# Side-chain swaps in a minibinder against MtrA

The target was the DNA-binding response regulator MtrA from Micrococcaceae: MEQRVCLVVEDNADIRGLITVVLTRAGFDVRAVSTGAEGIAAAADPAVSLITLDLGLPDMDGHVVARAIRALSTAPLLFLSARSDSDDVLAGMASGAAAYLTKPFRPRELQELAEELCAVNVSQATHISS

The starting binder was a 74-residue helical protein: MREREEREREERERERNAMLADFIRRILARALSNGYSIEWVKDVFEYFLDLDLPESVKARIRRLFREFIRLYEQ

In silico complex, binder last:
Amino acid sequence: MEQRVCLVVEDNADIRGLITVVLTRAGFDVRAVSTGAEGIAAAADPAVSLITLDLGLPDMDGHVVARAIRALSTAPLLFLSARSDSDDVLAGMASGAAAYLTKPFRPRELQELAEELCAVNVSQATHISS
Amino acid sequence: MREREEREREERERERNAMLADFIRRILARALSNGYSIEWVKDVFEYFLDLDLPESVKARIRRLFREFIRLYEQ
């Protein structure tokens, strides 16, 4: 069974819920956690094919989390961060992010990036869903 | 037995839809308190209305959005 699991690491319940709605619509089975430590532990699951990582975690530096996740998983990392200077974007890309979104992010932009990063076969509706 | 499974499925869907409306309310409130742009709020609103949701849920979302737009602009 081909499983497309997205691991969502986000401490804010409202933002976590928004990401979950968006990625569920994109076809992912979403596993959401609220701390960096939980994110690292969950990243070891080989079913995880995309990781969204909020850099503003309460327990850990998000870049430290990203490096630890990179040691456990080859899934693309999509960073979420509060709006900040280009220096923060460069640091995120240096930590191995495949993409970087500033908060507040647009839901459709997140959806499109997730689909692109995972090479999900996002087709025009060629199949009737029920 | 199968009727029990259908009722449980329907109840989970009802709970999910109620939770969706509540968290949309919280997200809009967060946008107001954090000074997010009105365009962002409109993008979120339009995104959720484009989902396959019951009309009763969409009606609630529209009311919440209208209320927040009034507060946000005035």

The site combined a helical stretch of the target, from Asp14 to Arg25, with the loop and helix from Pro104 to Gln111. Hydrophobic residues such as Leu18, Val22 and Pro107 lay among charged ones, including Asp14, Arg106 and Arg108. The binder met this surface with its first two helices.

All structures and changes in binding came from computation, not measurement. Each design was a set of swaps in the binder, made on the best design so far and compared with it.

## Design 1: phenylalanine 23 to leucine, tyrosine 47 to arginine

This form of the binder was predicted to grip the target less tightly, and was dropped. The binder's Phe23 had rested on the target's Gly17 and Leu18. Its Tyr47 had lain against the target's Val22, Arg25, Pro107 and Arg108 and hydrogen-bonded to Gln111. The variant could not be placed reliably. A positive charge between two target arginines was a plausible cause, though the swaps were not separated here.

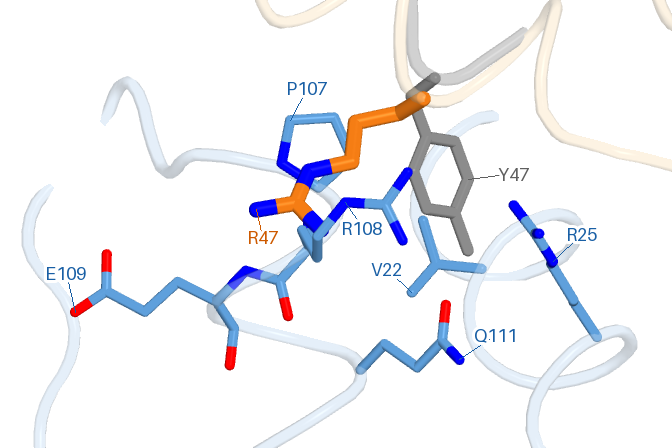
Tyrosine 47 to arginine, overlaid on the earlier pose, with the old side chain gray, the new one orange and target residues, including Arg25 and Arg108, blue. In every panel, a dashed line is a polar contact in that particular model; the text goes by what most predictions agree on, which may be fewer bonds.

## Design 2: arginine 30 to histidine, serine 33 to arginine

These swaps were expected to strengthen the complex, and both were kept. The binder's Arg30 had formed a salt bridge with the target's Asp14, whereas His30 packed on the target's Ile15. The binder's new Arg33 grazed Asp14, where serine had made no lasting contact, and its Trp40 gained contact with the target's Leu18. Added packing may have outweighed the lost salt bridge.

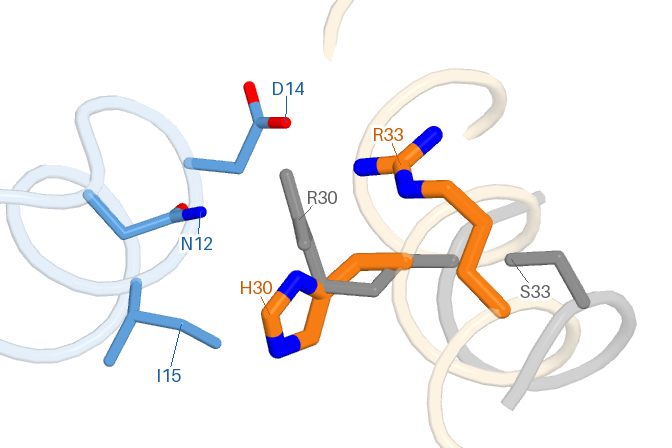
Arginine 30 to histidine and serine 33 to arginine, with the target's Asn12, Asp14 and Ile15.

## Design 3: phenylalanine 23 to tyrosine, arginine 26 to isoleucine, tyrosine 47 to glutamine

For predicted binding, this combination was very harmful, and it was discarded. No dependable pose emerged. Isoleucine could not keep the salt bridge from the binder's Arg26 to the target's Asp14, glutamine removed the ring lying on the target's Val22 and Pro107, and tyrosine added a hydroxyl near its Gly17 and Leu18. Any of these could have contributed.

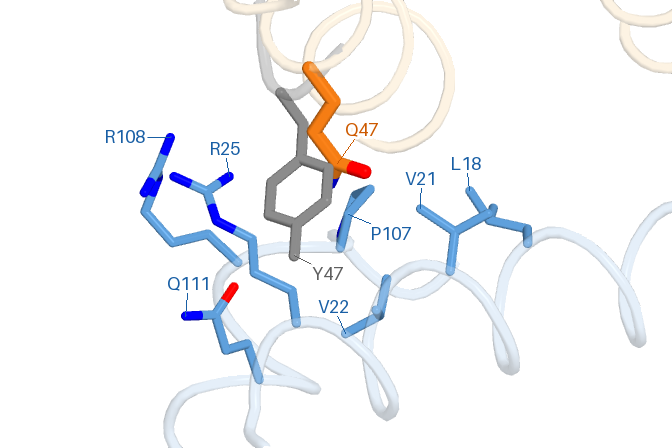
Tyrosine 47 to glutamine, overlaid on the earlier pose, with the target's Val22, Arg25, Pro107 and their neighbors.

## Design 4: isoleucine 27 to leucine, aspartate 43 to serine, tyrosine 47 to phenylalanine

The resulting binder was modelled as gripping more tightly, and became the best design so far. Its Leu27 reached the target's Leu18 as well as Asp14, where isoleucine had by then touched only Asp14. Its Ser43 still lay against the target's Arg106, without aspartate's salt bridge. Its Phe47 gave up the target's Arg108 and the hydrogen bond to Gln111, but kept Val22 and Pro107 and added Val21 and Arg25. The set apparently traded polar bonds for a better hydrophobic fit.

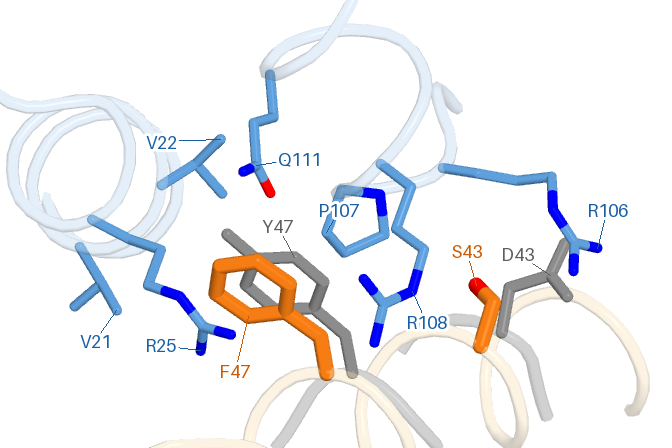
Tyrosine 47 to phenylalanine and aspartate 43 to serine, with target residues including Val21, Val22, Arg106 and Pro107.

## Design 5: phenylalanine 23 to leucine

On its own, this swap was expected to strengthen the complex, and it was carried forward. The binder's Phe23 had been touching the target's Asp14, Gly17 and Leu18, and leucine kept only the first two. Glycine lets a neighboring helix approach closely, so a smaller side chain may have seated better. This also pointed to Arg47 as the trouble in design 1, although the background had since changed.

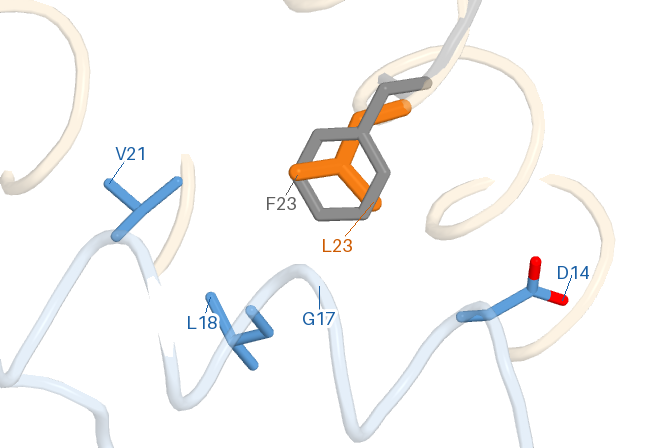
Phenylalanine 23 to leucine, with the target's Asp14, Gly17, Leu18 and Val21.

## Design 6: arginine 2 to lysine, phenylalanine 45 to leucine, alanine 59 to glutamate

For computed binding, these swaps were inconsequential, and they were not kept. They fell one in each binder helix, at positions without steady target contact before or after.

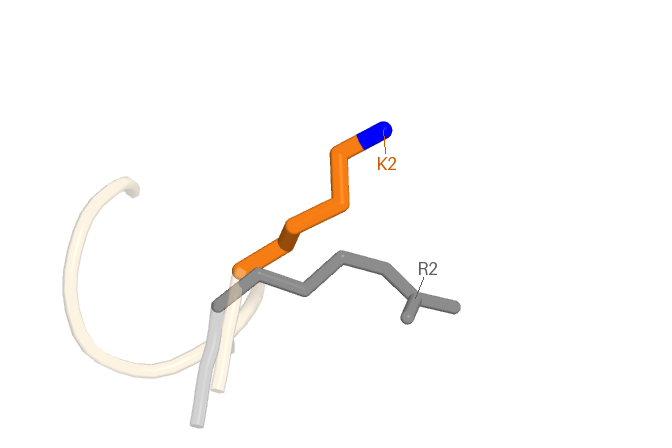
Arginine 2 to lysine, with the old binder overlaid on the new pose and no target residue near enough to draw.

## Design 7: histidine 30 to leucine, leucine 49 to glutamate, leucine 71 to arginine

This version was predicted to hold the target more tightly, and became the best design so far. Like histidine, the binder's Leu30 packed on the target's Ile15, and an aliphatic side chain was probably the better partner. Binder positions 49 and 71 stayed clear of the target, but their new charges could have helped indirectly, so Leu30 could not take sole credit.

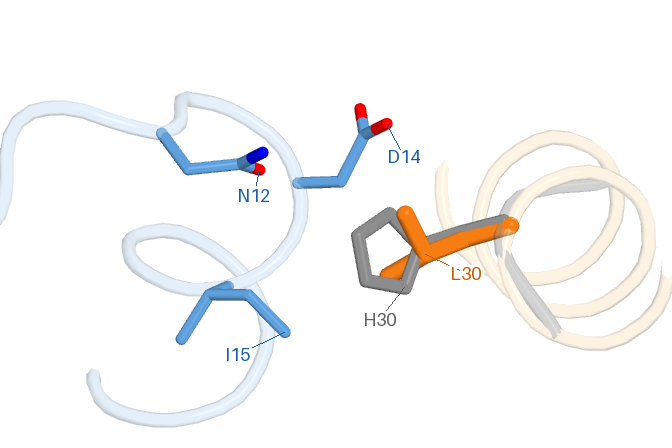
Histidine 30 to leucine, with the target's Asn12, Asp14 and Ile15.

## Design 8: lysine 42 to glutamate, glutamate 46 to aspartate, phenylalanine 68 to threonine

The three swaps were expected to strengthen the complex, and all were retained. None of these binder positions had engaged the target, and afterward only Asp46 did, brushing its Arg108. Elsewhere, the binder's Leu20 picked up the target's Val21, while its Phe48 lost Leu18 and Val21. A more negative second helix might have suited the target's arginines, but the contacts gave no clear explanation.

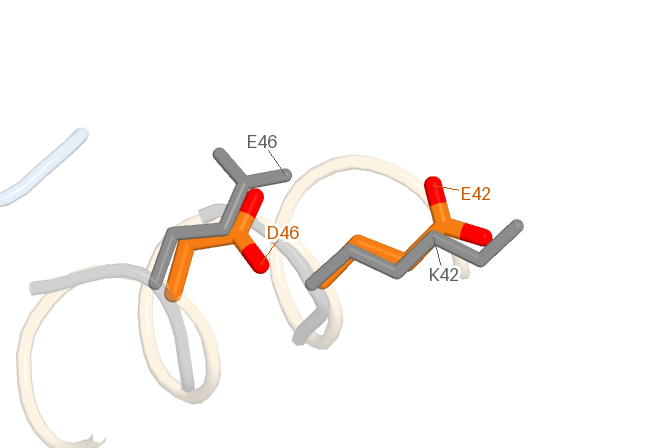
Glutamate 46 to aspartate and lysine 42 to glutamate, with no target residue close enough to be shown.

## Design 9: leucine 30 to phenylalanine

For predicted binding, this swap was harmful, so leucine stayed. The ring still packed on the target's Ile15, and the binder's Arg33 gained a salt bridge to the target's Asp14. However, the binder's Leu23 and Arg26 both stopped packing on Asp14, suggesting that the bulkier side chain had nudged the first helix out of place.

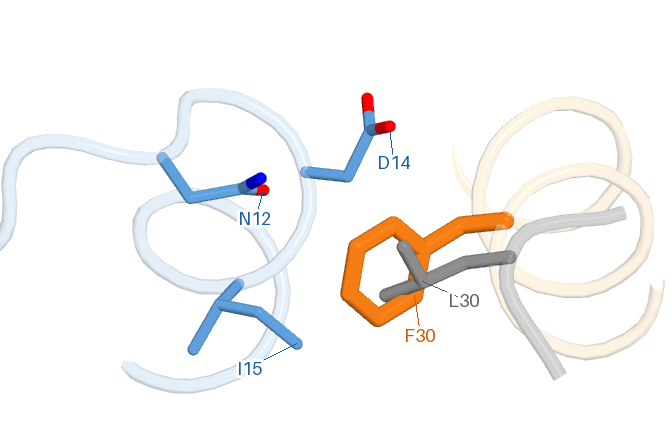
Leucine 30 to phenylalanine, with the target's Asn12, Asp14 and Ile15.

## Design 10: isoleucine 61 to phenylalanine, isoleucine 69 to methionine

This form was computed to grip about as tightly as before, and was set aside. Both positions lay in the binder's third helix, and neither engaged the target with either side chain.

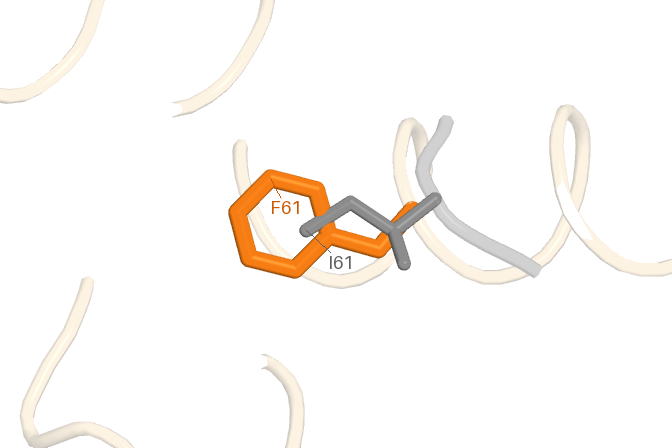
Isoleucine 61 to phenylalanine, with no target residue in drawing range.

## Design 11: glutamate 15 to isoleucine

The swap was expected to leave the complex essentially unchanged, and was not adopted. It removed a charge from the binder's first helix at a position that made no persistent target contact either way.

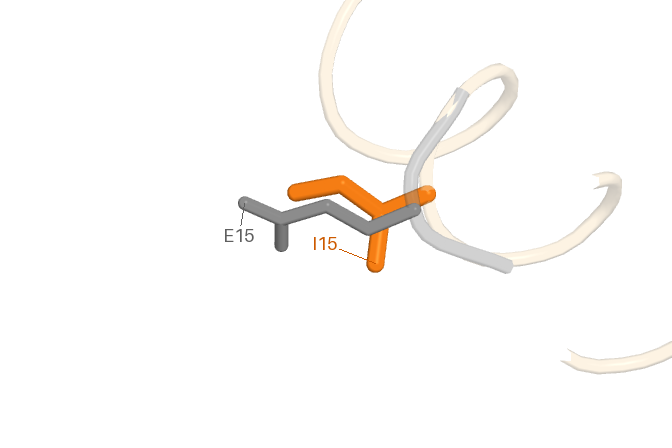
Glutamate 15 to isoleucine in the binder, with no target residue near enough to show.

## Design 12: methionine 1 to proline, alanine 21 to valine, arginine 63 to alanine

For modelled binding, these swaps made little difference, and they were dropped. None of the three touched the target steadily. The binder's Phe48 regained the target's Leu18 and Val21, with no evident benefit.

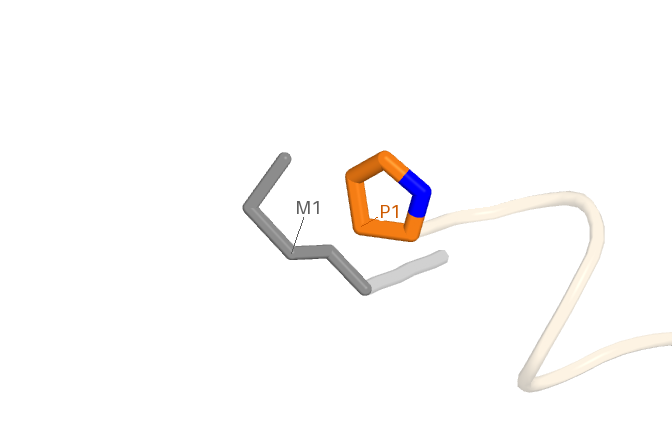
Methionine 1 to proline, with the old binder overlaid on the new pose and no target residue within range.

## Design 13: leucine 27 to histidine, serine 43 to tyrosine, aspartate 50 to tryptophan

This binder was predicted to grip far less tightly, and was discarded. Its position on the target became uncertain. Histidine put a polar ring where leucine had met the target's Asp14 and Leu18, tyrosine added bulk beside its Arg106, and tryptophan removed the salt bridge to its Arg108. The damage could not be assigned to any one swap.

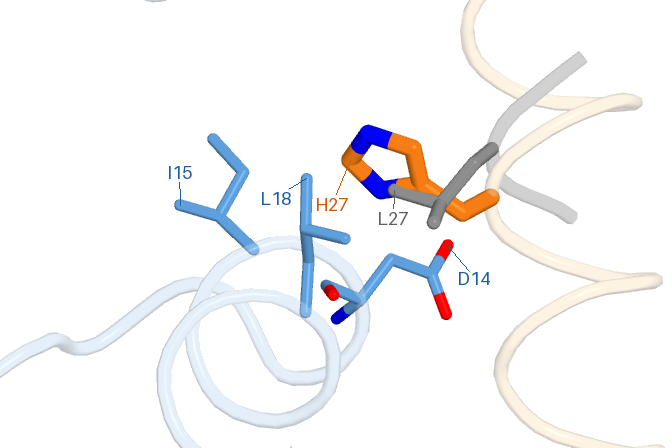
Leucine 27 to histidine, with the target's Asp14, Ile15 and Leu18.

## Design 14: methionine 1 to proline

Tried alone, this swap was expected to leave the complex much as it was, and methionine stayed. The binder's first residue had no steady hold on the target in either form.

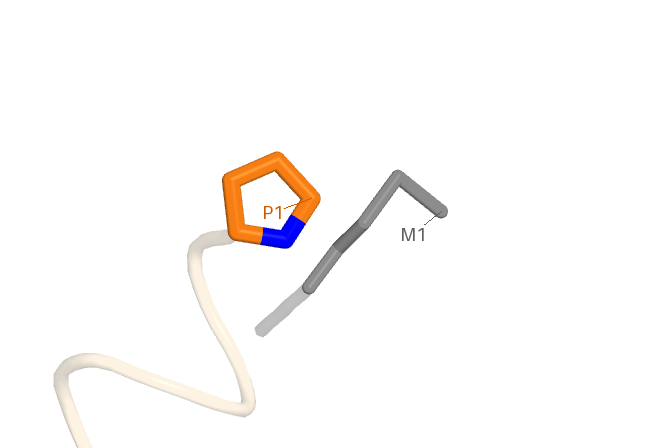
Methionine 1 to proline, with no target residue close enough to draw.

## Design 15: arginine 4 to leucine, glutamate 10 to arginine

For predicted binding, the pair was inconsequential, and it was not kept. Both sat early in the binder's first helix, outside the interface before and after.

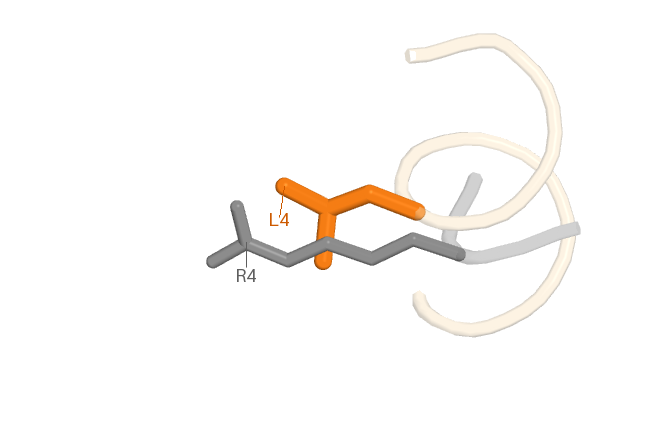
Arginine 4 to leucine, with no target residue near enough to appear.

## Design 16: tyrosine 36 to leucine

The leucine form was modelled as gripping about equally well, so tyrosine remained. Both side chains packed from the binder's loop onto the target's Pro104, suggesting that this contact did not need a ring. The binder's Leu30 also shifted from the target's Ile15 to Asp14.

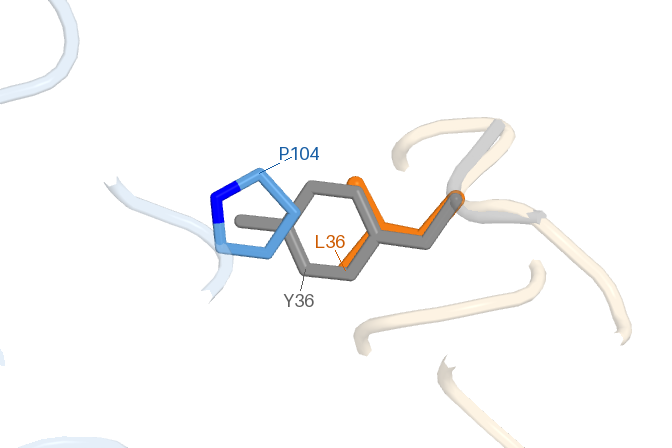
Tyrosine 36 to leucine, with the target's Pro104.

## The final binder and what MtrA wanted

Design 8 was the best overall, carrying the accumulated swaps of designs 2, 4, 5, 7 and 8. It had a confidently modelled interface and was predicted to bind far better than the start.

Its sequence was: MREREEREREERERERNAMLADLIRRLLALALRNGYSIEWVESVFDFFEDLDLPESVKARIRRLFRETIRRYEQ

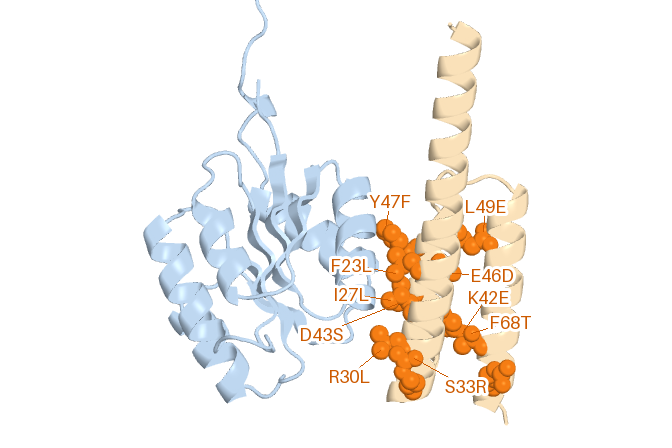
The whole final complex, with the target pale blue, the binder pale orange and side chains that differ from the start as orange spheres.

Along the binder's first helix, the predictions favored medium-sized aliphatic side chains: Leu20 on the target's Val21, Leu23 over Gly17, Leu27 on Leu18 and Leu30 on Ile15. Phenylalanine did worse than leucine at both 23 and 30.

On the second helix, they favored a ring at 47, with phenylalanine covering the target's Val21, Val22, Arg25 and Pro107. The binder's Trp40 packed on the target's Pro104 and hydrogen-bonded to the Phe105 backbone, and its Val44 met Pro107, though neither was varied. A small serine sufficed at binder position 43, and either tyrosine or leucine at 36.

Two salt bridges remained, from the binder's Arg26 to the target's Asp14 and from its Asp50 to the target's Arg108. The predictions went against combinations that removed either bridge, put arginine or glutamine at 47, or paired a polar residue at 27 with bulk at 43. Swaps confined to positions clear of the target brought no predicted gain.